Client: The target is the bacterial plasmid mobilization relaxosome protein MobC: MSNRTRPYAYTFRVTENERKIIDEKIKSSGLTMTAFIIKAITNKPIVVFANSGEILNELKRQGNNLNQIVRANYYGLTTKRELLSCVEELKNTYHNISKAIEGM

The starting binder is: DDDDDDDELDAIFDIDGLEEELRRLERRVREKFGGDPDGPIARIFKSMFDILRILLRMLKRFAEEGDVELARNIKNNYKPFQNTVRRMLRAAEQ

The two are predicted to dock like this:
């Protein structure tokens, strides 16, 4: 089916300096280009979340590691100490997220 | 008979309370970011919820098994992480 949520397009031209500014603001916002532009022109709050790509990658790695360790522990393949070590690594992750939030 | 012991462990760790707050946070995120689910912020929240649900299942498992020390350690990691989600959502809502 060809039912697109956003079937209309807008086109505009920018200078090189304007492109750098726009690209940086979209990147720092953590939004797709379309979502950023719509929020910006409708005076909606834009959440700025520095390093969102790095944080997402870290969350995916930690989630995969935790899931694997929990499964291995269920089958008796890891120790309680190994499980606790994996859980403790999450403190670094949430500290990084907290710092990103405070930098907003 | 064993039901009384399970109720006491649940009350000590407040597992039902943690799960209800998690569901409430998930609903708020869906309401705020459900229109852009593939965006980086929505994906970050999704990943954080996935981790919280793994931790909550671990907490339930070890509380039911009577491993109070391990269950407490998991809860001590769960709560700051859930609070971080709440703070991130509040910042998004301003």
């Amino acid at each position: 089916m060809s039912n697109r949520t956003r079937p209309y397009a807008y086109t505009f031209r920018v200078t090189e300096n304007e492109r750098k500014i726009i690209d940086e603001k979209i990147k720092s916002s953590g939004l797709t280009m379309t979502a950023f532009i719509i929020k910006a022109i409708t005076n909606k709050p834009i959440v700025v979340f520095a390093n969102s790509g790095e944080i997402l990658n870290e969350l995916k790695r930690q989630g995969n590691n935790l899931n694997q360790i929990v499964r291995a522990n269920y089958y008796g393949l890891t120790t309680k100490r190994e499980l606790l070590s994996c859980v403790e690594e999450l403190k670094n992750t949430y500290h990084n997220i907290s710092k990103a939030i405070e930098g907003m | 008979d064993d039901d009384d012991d399970d109720d006491e462990l649940d009350a000590i760790f407040d597992i039902d309370g943690l799960e209800e707050e998690l569901r409430r946070l998930e609903r708020r995120v869906r309401e705020k970011f459900g229109g852009d689910p593939d965006g980086p912020i929505a994906r970050i929240f999704k990943s954080m919820f996935d981790i919280l649900r793994i931790l909550l299942r671990m907490l339930k498992r070890f509380a039911e098994e009577g491993d109070v020390e391990l269950a407490r350690n998991i809860k001590n990691n769960y709560k700051p992480f859930q609070n971080t989600v709440r703070r991130m959502l509040r910042a998004a809502e301003q």

Consultant: Every structure and binding effect here is computed, and no binder has been made or tested.

Client: Take isoleucine 41 to valine, phenylalanine 62 to isoleucine and glutamine 94 to tyrosine. The originals touch target Phe49, Leu83 and, faintly, Pro45, respectively. Better or worse binder?

Consultant: Worse, by prediction, with no reliable placement on the target. No single substitution can be blamed.

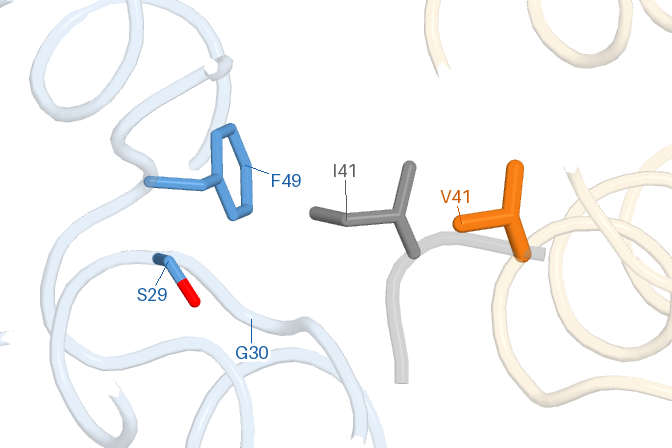
Isoleucine 41 to valine overlaid on the earlier pose near target Phe49, with the old side chain gray, the new orange and target residues blue. Here and below, any dashes link polar atoms that lie close in one sampled model; the description keeps to bonds found in a majority of the models.

Client: Binder Leu55 rests against target Val87 and Leu90. What does leucine 55 to valine do?

Consultant: Predicted binding is about unchanged. Valine only grazes target Leu66 and Leu90, so close packing here seems dispensable in this design.

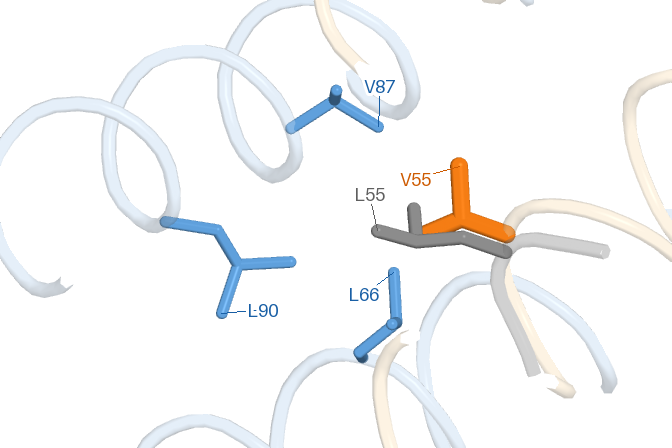
Leucine 55 to valine, with target Leu66, Val87 and Leu90.

Client: Binder Ile54 meets target Leu66 and Asn67. Is isoleucine 54 to arginine worse than the running best?

Consultant: Yes, it is predicted to bind worse, with no dependable pose. A long, charged side chain probably suits the greasy Leu66 surface poorly.

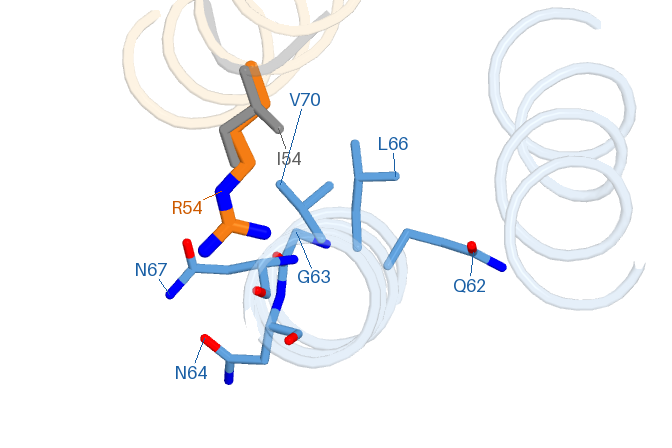
Isoleucine 54 to arginine overlaid on the earlier pose, near target Leu66 and Asn67.

Client: Binder Met48 touches target Leu59 and Ile97, and binder Ala92 touches Val47. Methionine 48 to histidine with alanine 92 to leucine: keep or toss?

Consultant: Toss; modelled binding worsens and the placement is uncertain. Polar histidine between hydrophobic residues is a plausible cause, but it is not isolated.

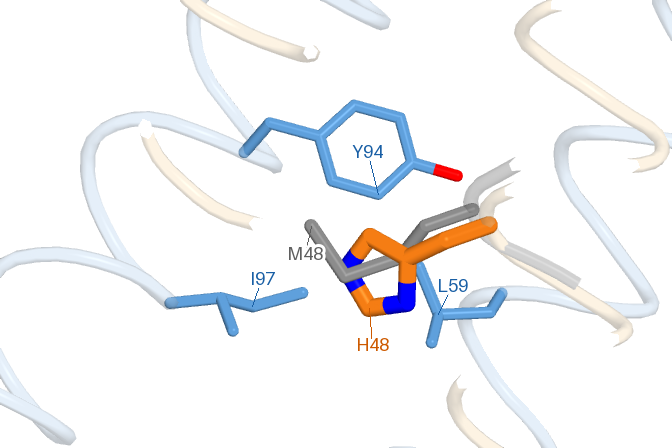
Methionine 48 to histidine, with target Leu59, Tyr94 and Ile97.

Client: Would alanine 92 to proline, at that same contact with target Val47, beat the running best?

Consultant: Probably not; it is predicted to fall short, without a convincing pose. Proline lacks a backbone hydrogen-bond donor and may distort the end of helix 4.

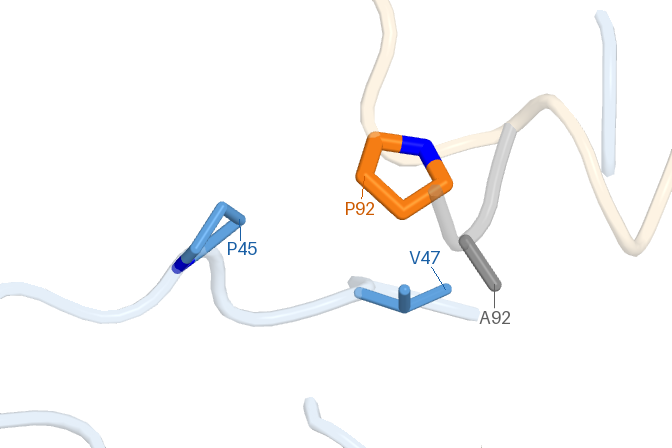
Alanine 92 to proline overlaid on the earlier pose, near target Pro45 and Val47.

Client: Binder Met58 contacts target Val70, Leu83 and Val87, while binder Met88 contacts Phe49 and Ile101. Better or worse with methionine 58 to tryptophan and methionine 88 to leucine?

Consultant: Worse, in the prediction, and no trustworthy complex emerges. Tryptophan may crowd its site, though either substitution could be responsible.

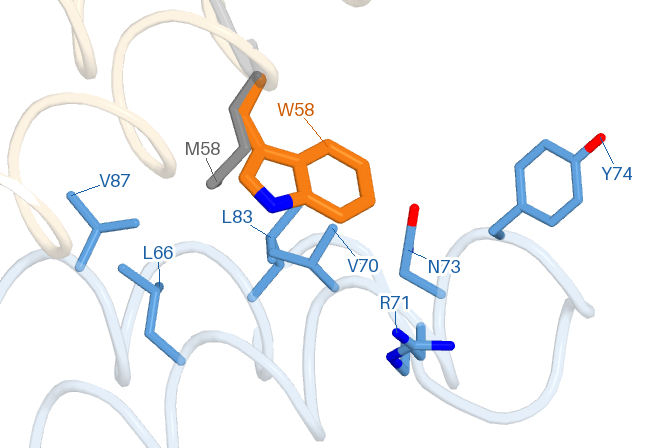
Methionine 58 to tryptophan overlaid on the earlier pose, near target Val70, Leu83 and Val87.

Client: Binder Gly39 sits in a loop without lasting target contact. What follows from glycine 39 to proline?

Consultant: Predicted binding weakens, with no settled pose. Contacts don't explain it; perhaps the loop needs backbone angles that proline cannot adopt.

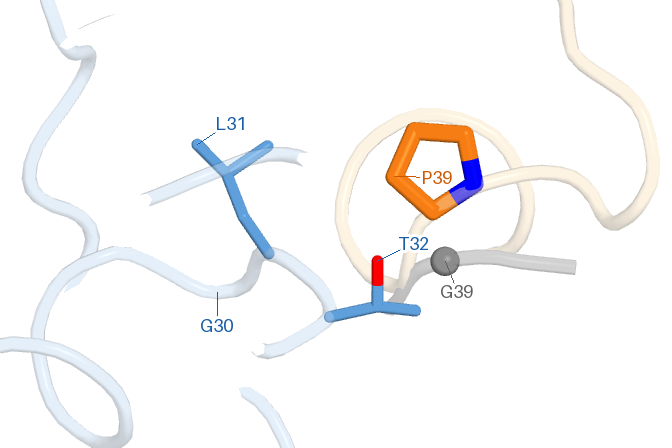
Glycine 39 to proline overlaid on the earlier pose, near target Gly30, Leu31 and Thr32.

Client: Binder Asp67 forms a salt bridge with target Lys80, and binder Phe81 leans on Tyr94. Is aspartate 67 to asparagine with phenylalanine 81 to tyrosine worse?

Consultant: Yes, it is expected to bind worse, and its placement is unreliable. Losing the charge or adding the hydroxyl could each be the cost.

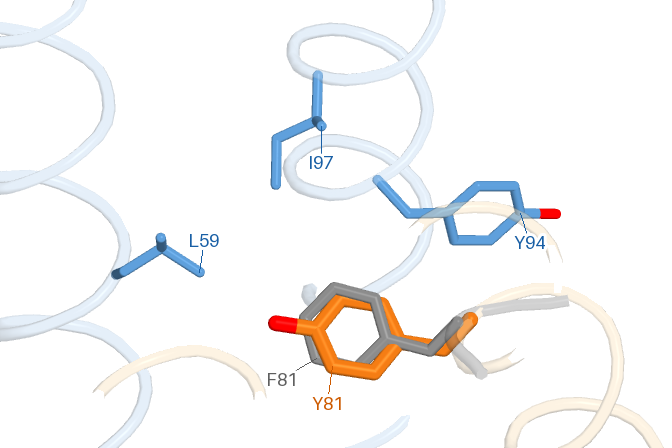
Phenylalanine 81 to tyrosine overlaid on the earlier pose, near target Leu59, Tyr94 and Ile97.

Client: Binder Ile51 touches target Leu59, Gly63 and Leu90, and binder Ile54 touches Leu66 and Asn67. Isoleucine 51 to tyrosine with isoleucine 54 to leucine: keep or toss?

Consultant: Either; predicted binding is comparable, so the start stays. The pose changes, however. Tyr51 hydrogen-bonds to target Gln62 and meets Leu66, Cys86, Glu89 and Leu90, while binder Leu54 meets Cys86 and Glu89. The ring may not fit the original arrangement.

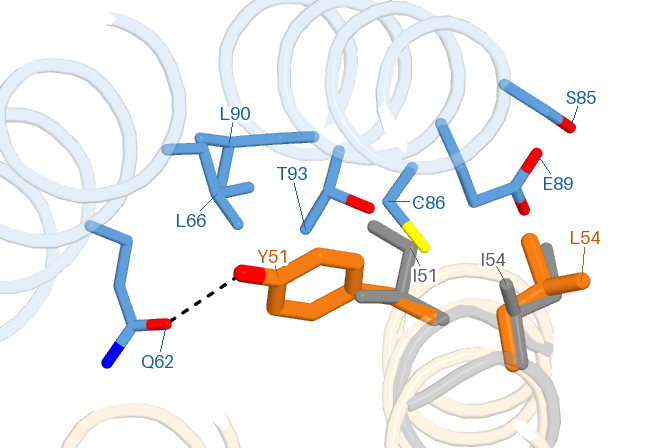
Isoleucine 51 to tyrosine and isoleucine 54 to leucine, with the old binder overlaid on the new pose near target Gln62, Cys86 and Glu89.

Client: Binder Ser47 lies against target Leu59, and binder Phe62 against Leu83. Would serine 47 to alanine with phenylalanine 62 to leucine beat the running best?

Consultant: Most likely, by a wide predicted margin, and it becomes the running best. Ala47 keeps the Leu59 contact, while Leu62 has no steady target partner. Alanine favors helices and suits a nonpolar neighbor, which may help, but the substitutions share the credit.

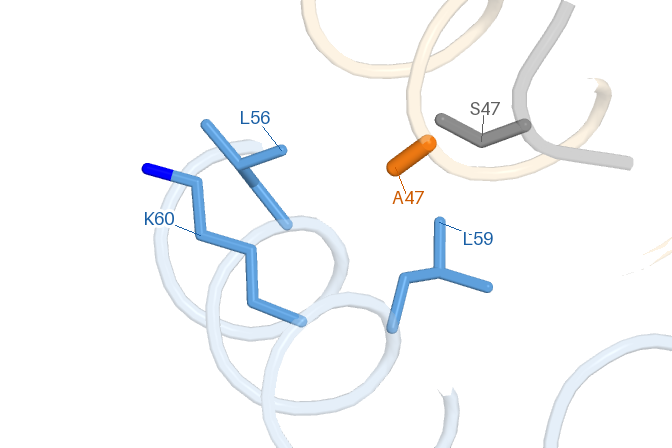
Serine 47 to alanine, with target Leu56, Leu59 and Lys60.

Client: Binder Met58 now touches target Val70 and Leu83. Better or worse with methionine 58 to leucine?

Consultant: Better, by prediction, so it carries forward. Leucine keeps both partners, and binder Phe81 gains target Val87. A less flexible hydrophobic side chain may fill the site more economically.

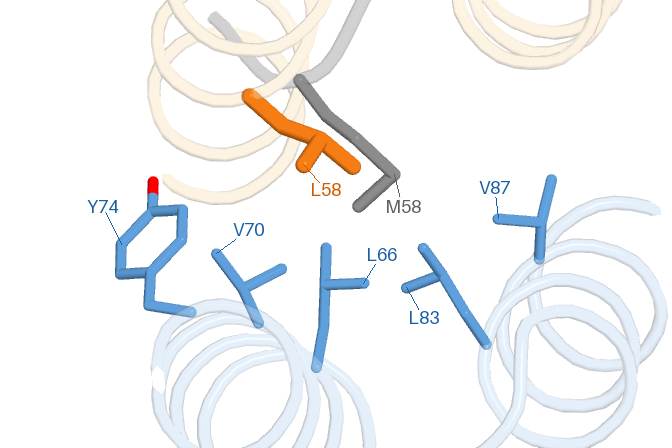
Methionine 58 to leucine, with target Val70, Leu83 and Val87.

Client: Binder Leu70 contacts target Lys80 and Leu84. What does leucine 70 to glutamate do?

Consultant: Modelled binding barely changes, and it is not adopted. Glutamate keeps Lys80 but loses Leu84. Elsewhere, binder Leu55 gains packing while Met48 loses target Tyr94, so the shifts may cancel.

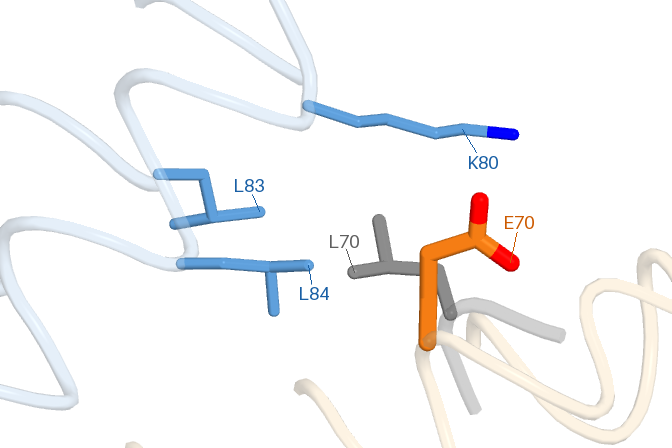
Leucine 70 to glutamate, with target Lys80, Leu83 and Leu84.

Client: Binder Pro40 grazes target Ser52, and binder Ile54 meets Leu66 and Asn67. Is proline 40 to isoleucine with isoleucine 54 to leucine worse?

Consultant: No, predicted binding is about the same, and the running best stands. Ile40 settles against target Ser52 and Leu56, and Leu54 adds Val70. Extra contact apparently need not help.

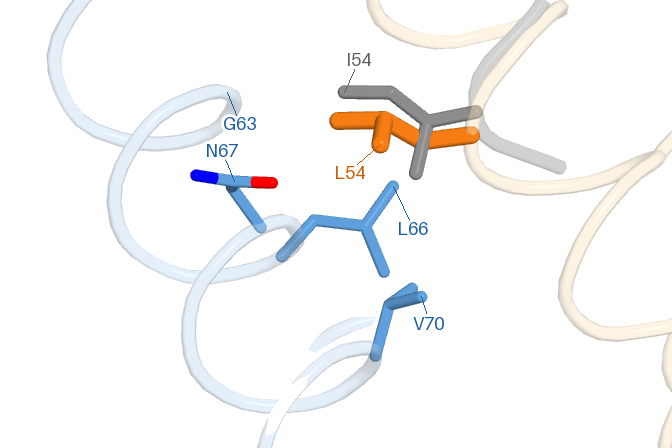
Isoleucine 54 to leucine, with target Leu66, Asn67 and Val70.

Client: Binder Pro80 now has no steady target contact, Phe81 touches target Val87, Leu90, Lys91 and Tyr94, and binder Ala92 brushes Val47. Proline 80 to glutamine, phenylalanine 81 to glycine and alanine 92 to phenylalanine: keep or toss?

Consultant: Keep all three; predicted binding improves. Gln80 rests on target Tyr94, which Gly81 only skims, and Phe92 reaches target Phe49 and Met104. Removing a mid-helix proline and covering that hydrophobic patch could both help, but neither is isolated.

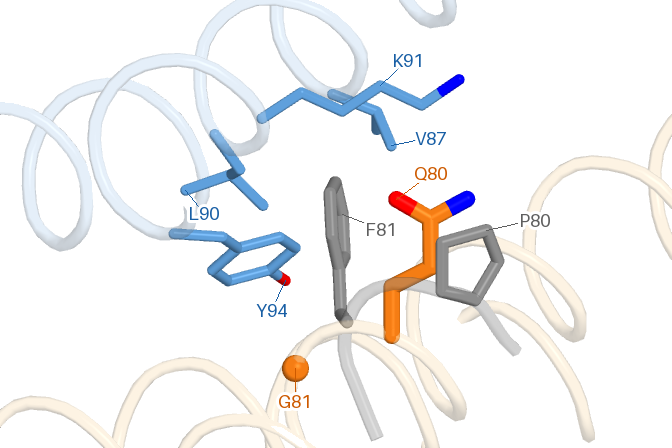
Phenylalanine 81 to glycine and proline 80 to glutamine, with target Val87, Leu90, Lys91 and Tyr94.

Client: Binder Ile44 contacts target Phe49, Ser52, Ile55 and Leu56. Binder Arg61 hydrogen-bonds to target Asn73 and lies against Tyr74. Would isoleucine 44 to aspartate with arginine 61 to leucine beat the running best?

Consultant: Probably not; it is predicted to fall far short. Asp44 keeps Phe49 and hydrogen-bonds to Ser52, but loses Ile55 and Leu56. Leu61 merely brushes target Val70 and Asn73. Putting charge in a greasy patch and losing the arginine's hydrogen bond may both hurt.

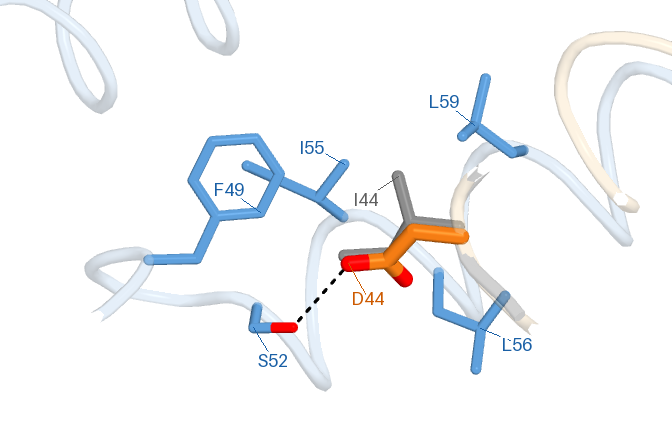
Isoleucine 44 to aspartate, with target Phe49, Ser52, Ile55 and Leu56.

Client: Binder Ile54 still touches target Leu66 and Asn67, and binder Leu70 touches Lys80 and Leu84. Better or worse with isoleucine 54 to leucine and leucine 70 to glutamate together?

Consultant: Neither; predicted binding stays comparable, and they are set aside. Leu54 adds target Val70, and Glu70 forms a salt bridge with Lys80 while trading Leu84 for Leu83. Packing lost at binder Met48, Leu55 and Leu58 may offset the gains.

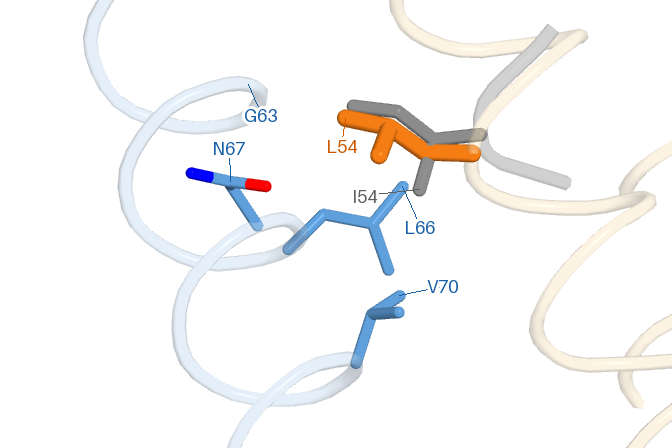
Isoleucine 54 to leucine, with target Gly63, Leu66, Asn67 and Val70.

Client: Binder Phe92 covers target Phe49 and Met104. What does phenylalanine 92 to tyrosine do?

Consultant: Predicted binding is essentially unchanged, so phenylalanine stays. Tyrosine keeps both partners and adds target Val47, suggesting the ring does the work.

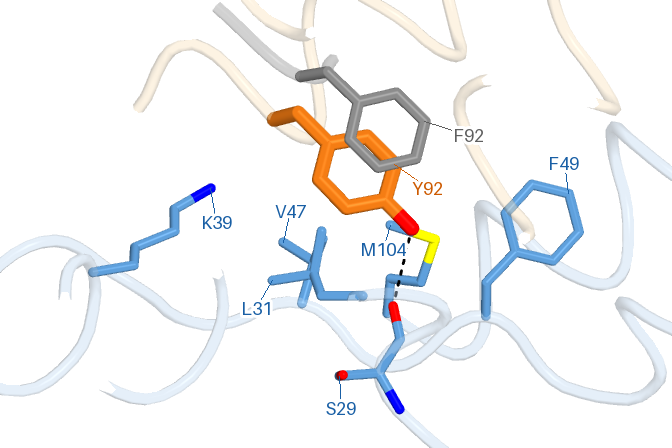
Phenylalanine 92 to tyrosine, with target Val47, Phe49 and Met104.

Client: Binder Leu22 has no steady target contact, Ile74 touches target Val87, and binder Thr84 touches Tyr94 and Ile97. Is leucine 22 to arginine with isoleucine 74 to valine and threonine 84 to valine worse?

Consultant: No, modelled binding is about level, and the running best stands. Arg22 stays off the interface, Val74 loses its contact, and Val84 keeps both partners, probably because it resembles threonine in shape.

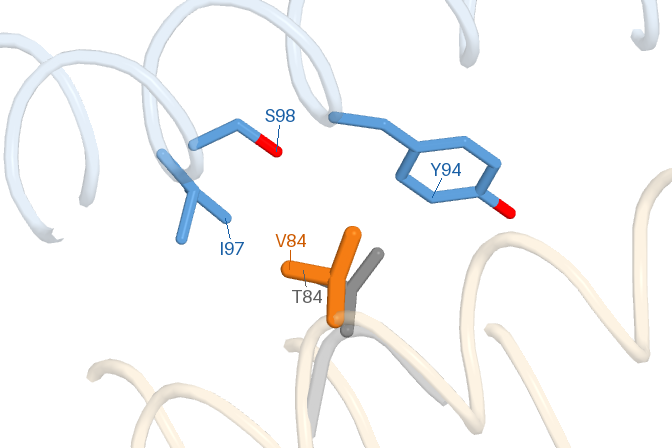
Threonine 84 to valine, with target Tyr94, Ile97 and Ser98.

Client: Which design is best overall?

Consultant: The one carrying Ala47, Leu58, Leu62, Gln80, Gly81 and Phe92, predicted to bind far better than the start: DDDDDDDELDAIFDIDGLEEELRRLERRVREKFGGDPDGPIARIFKAMFDILRILLRLLKRLAEEGDVELARNIKNNYKQGQNTVRRMLRAFEQ

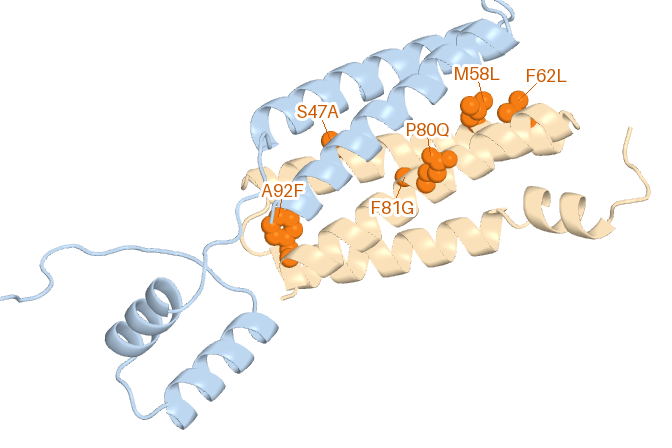
The final complex, with the target pale blue, the binder pale orange and side chains differing from the start as orange spheres.

Client: What does this target want from a binder?

Consultant: The predictions favor a nonpolar face across binder helices 3 and 4. Binder Ile44, Ala47, Met48 and Ile51 cover the target from Phe49 to Gly63. Isoleucine or leucine at 54 meets target Leu66, and leucine at 58 meets Val70 and Leu83. Binder Met88 and an aromatic ring at 92 cover target Phe49, Ile101 and Met104.

Polar contacts accompany that face: binder Arg61 with target Asn73, Asp67 with Lys80, Asn77 with Tyr94, and Arg87 with Ser98, though none is varied alone. Binder positions 55 and 70 appear tolerant.

The predictions argue against arginine at binder position 54 and proline at 39 or 92. Aspartate at 44, histidine at 48 and tryptophan at 58 are also suspect, although each appears only alongside another substitution.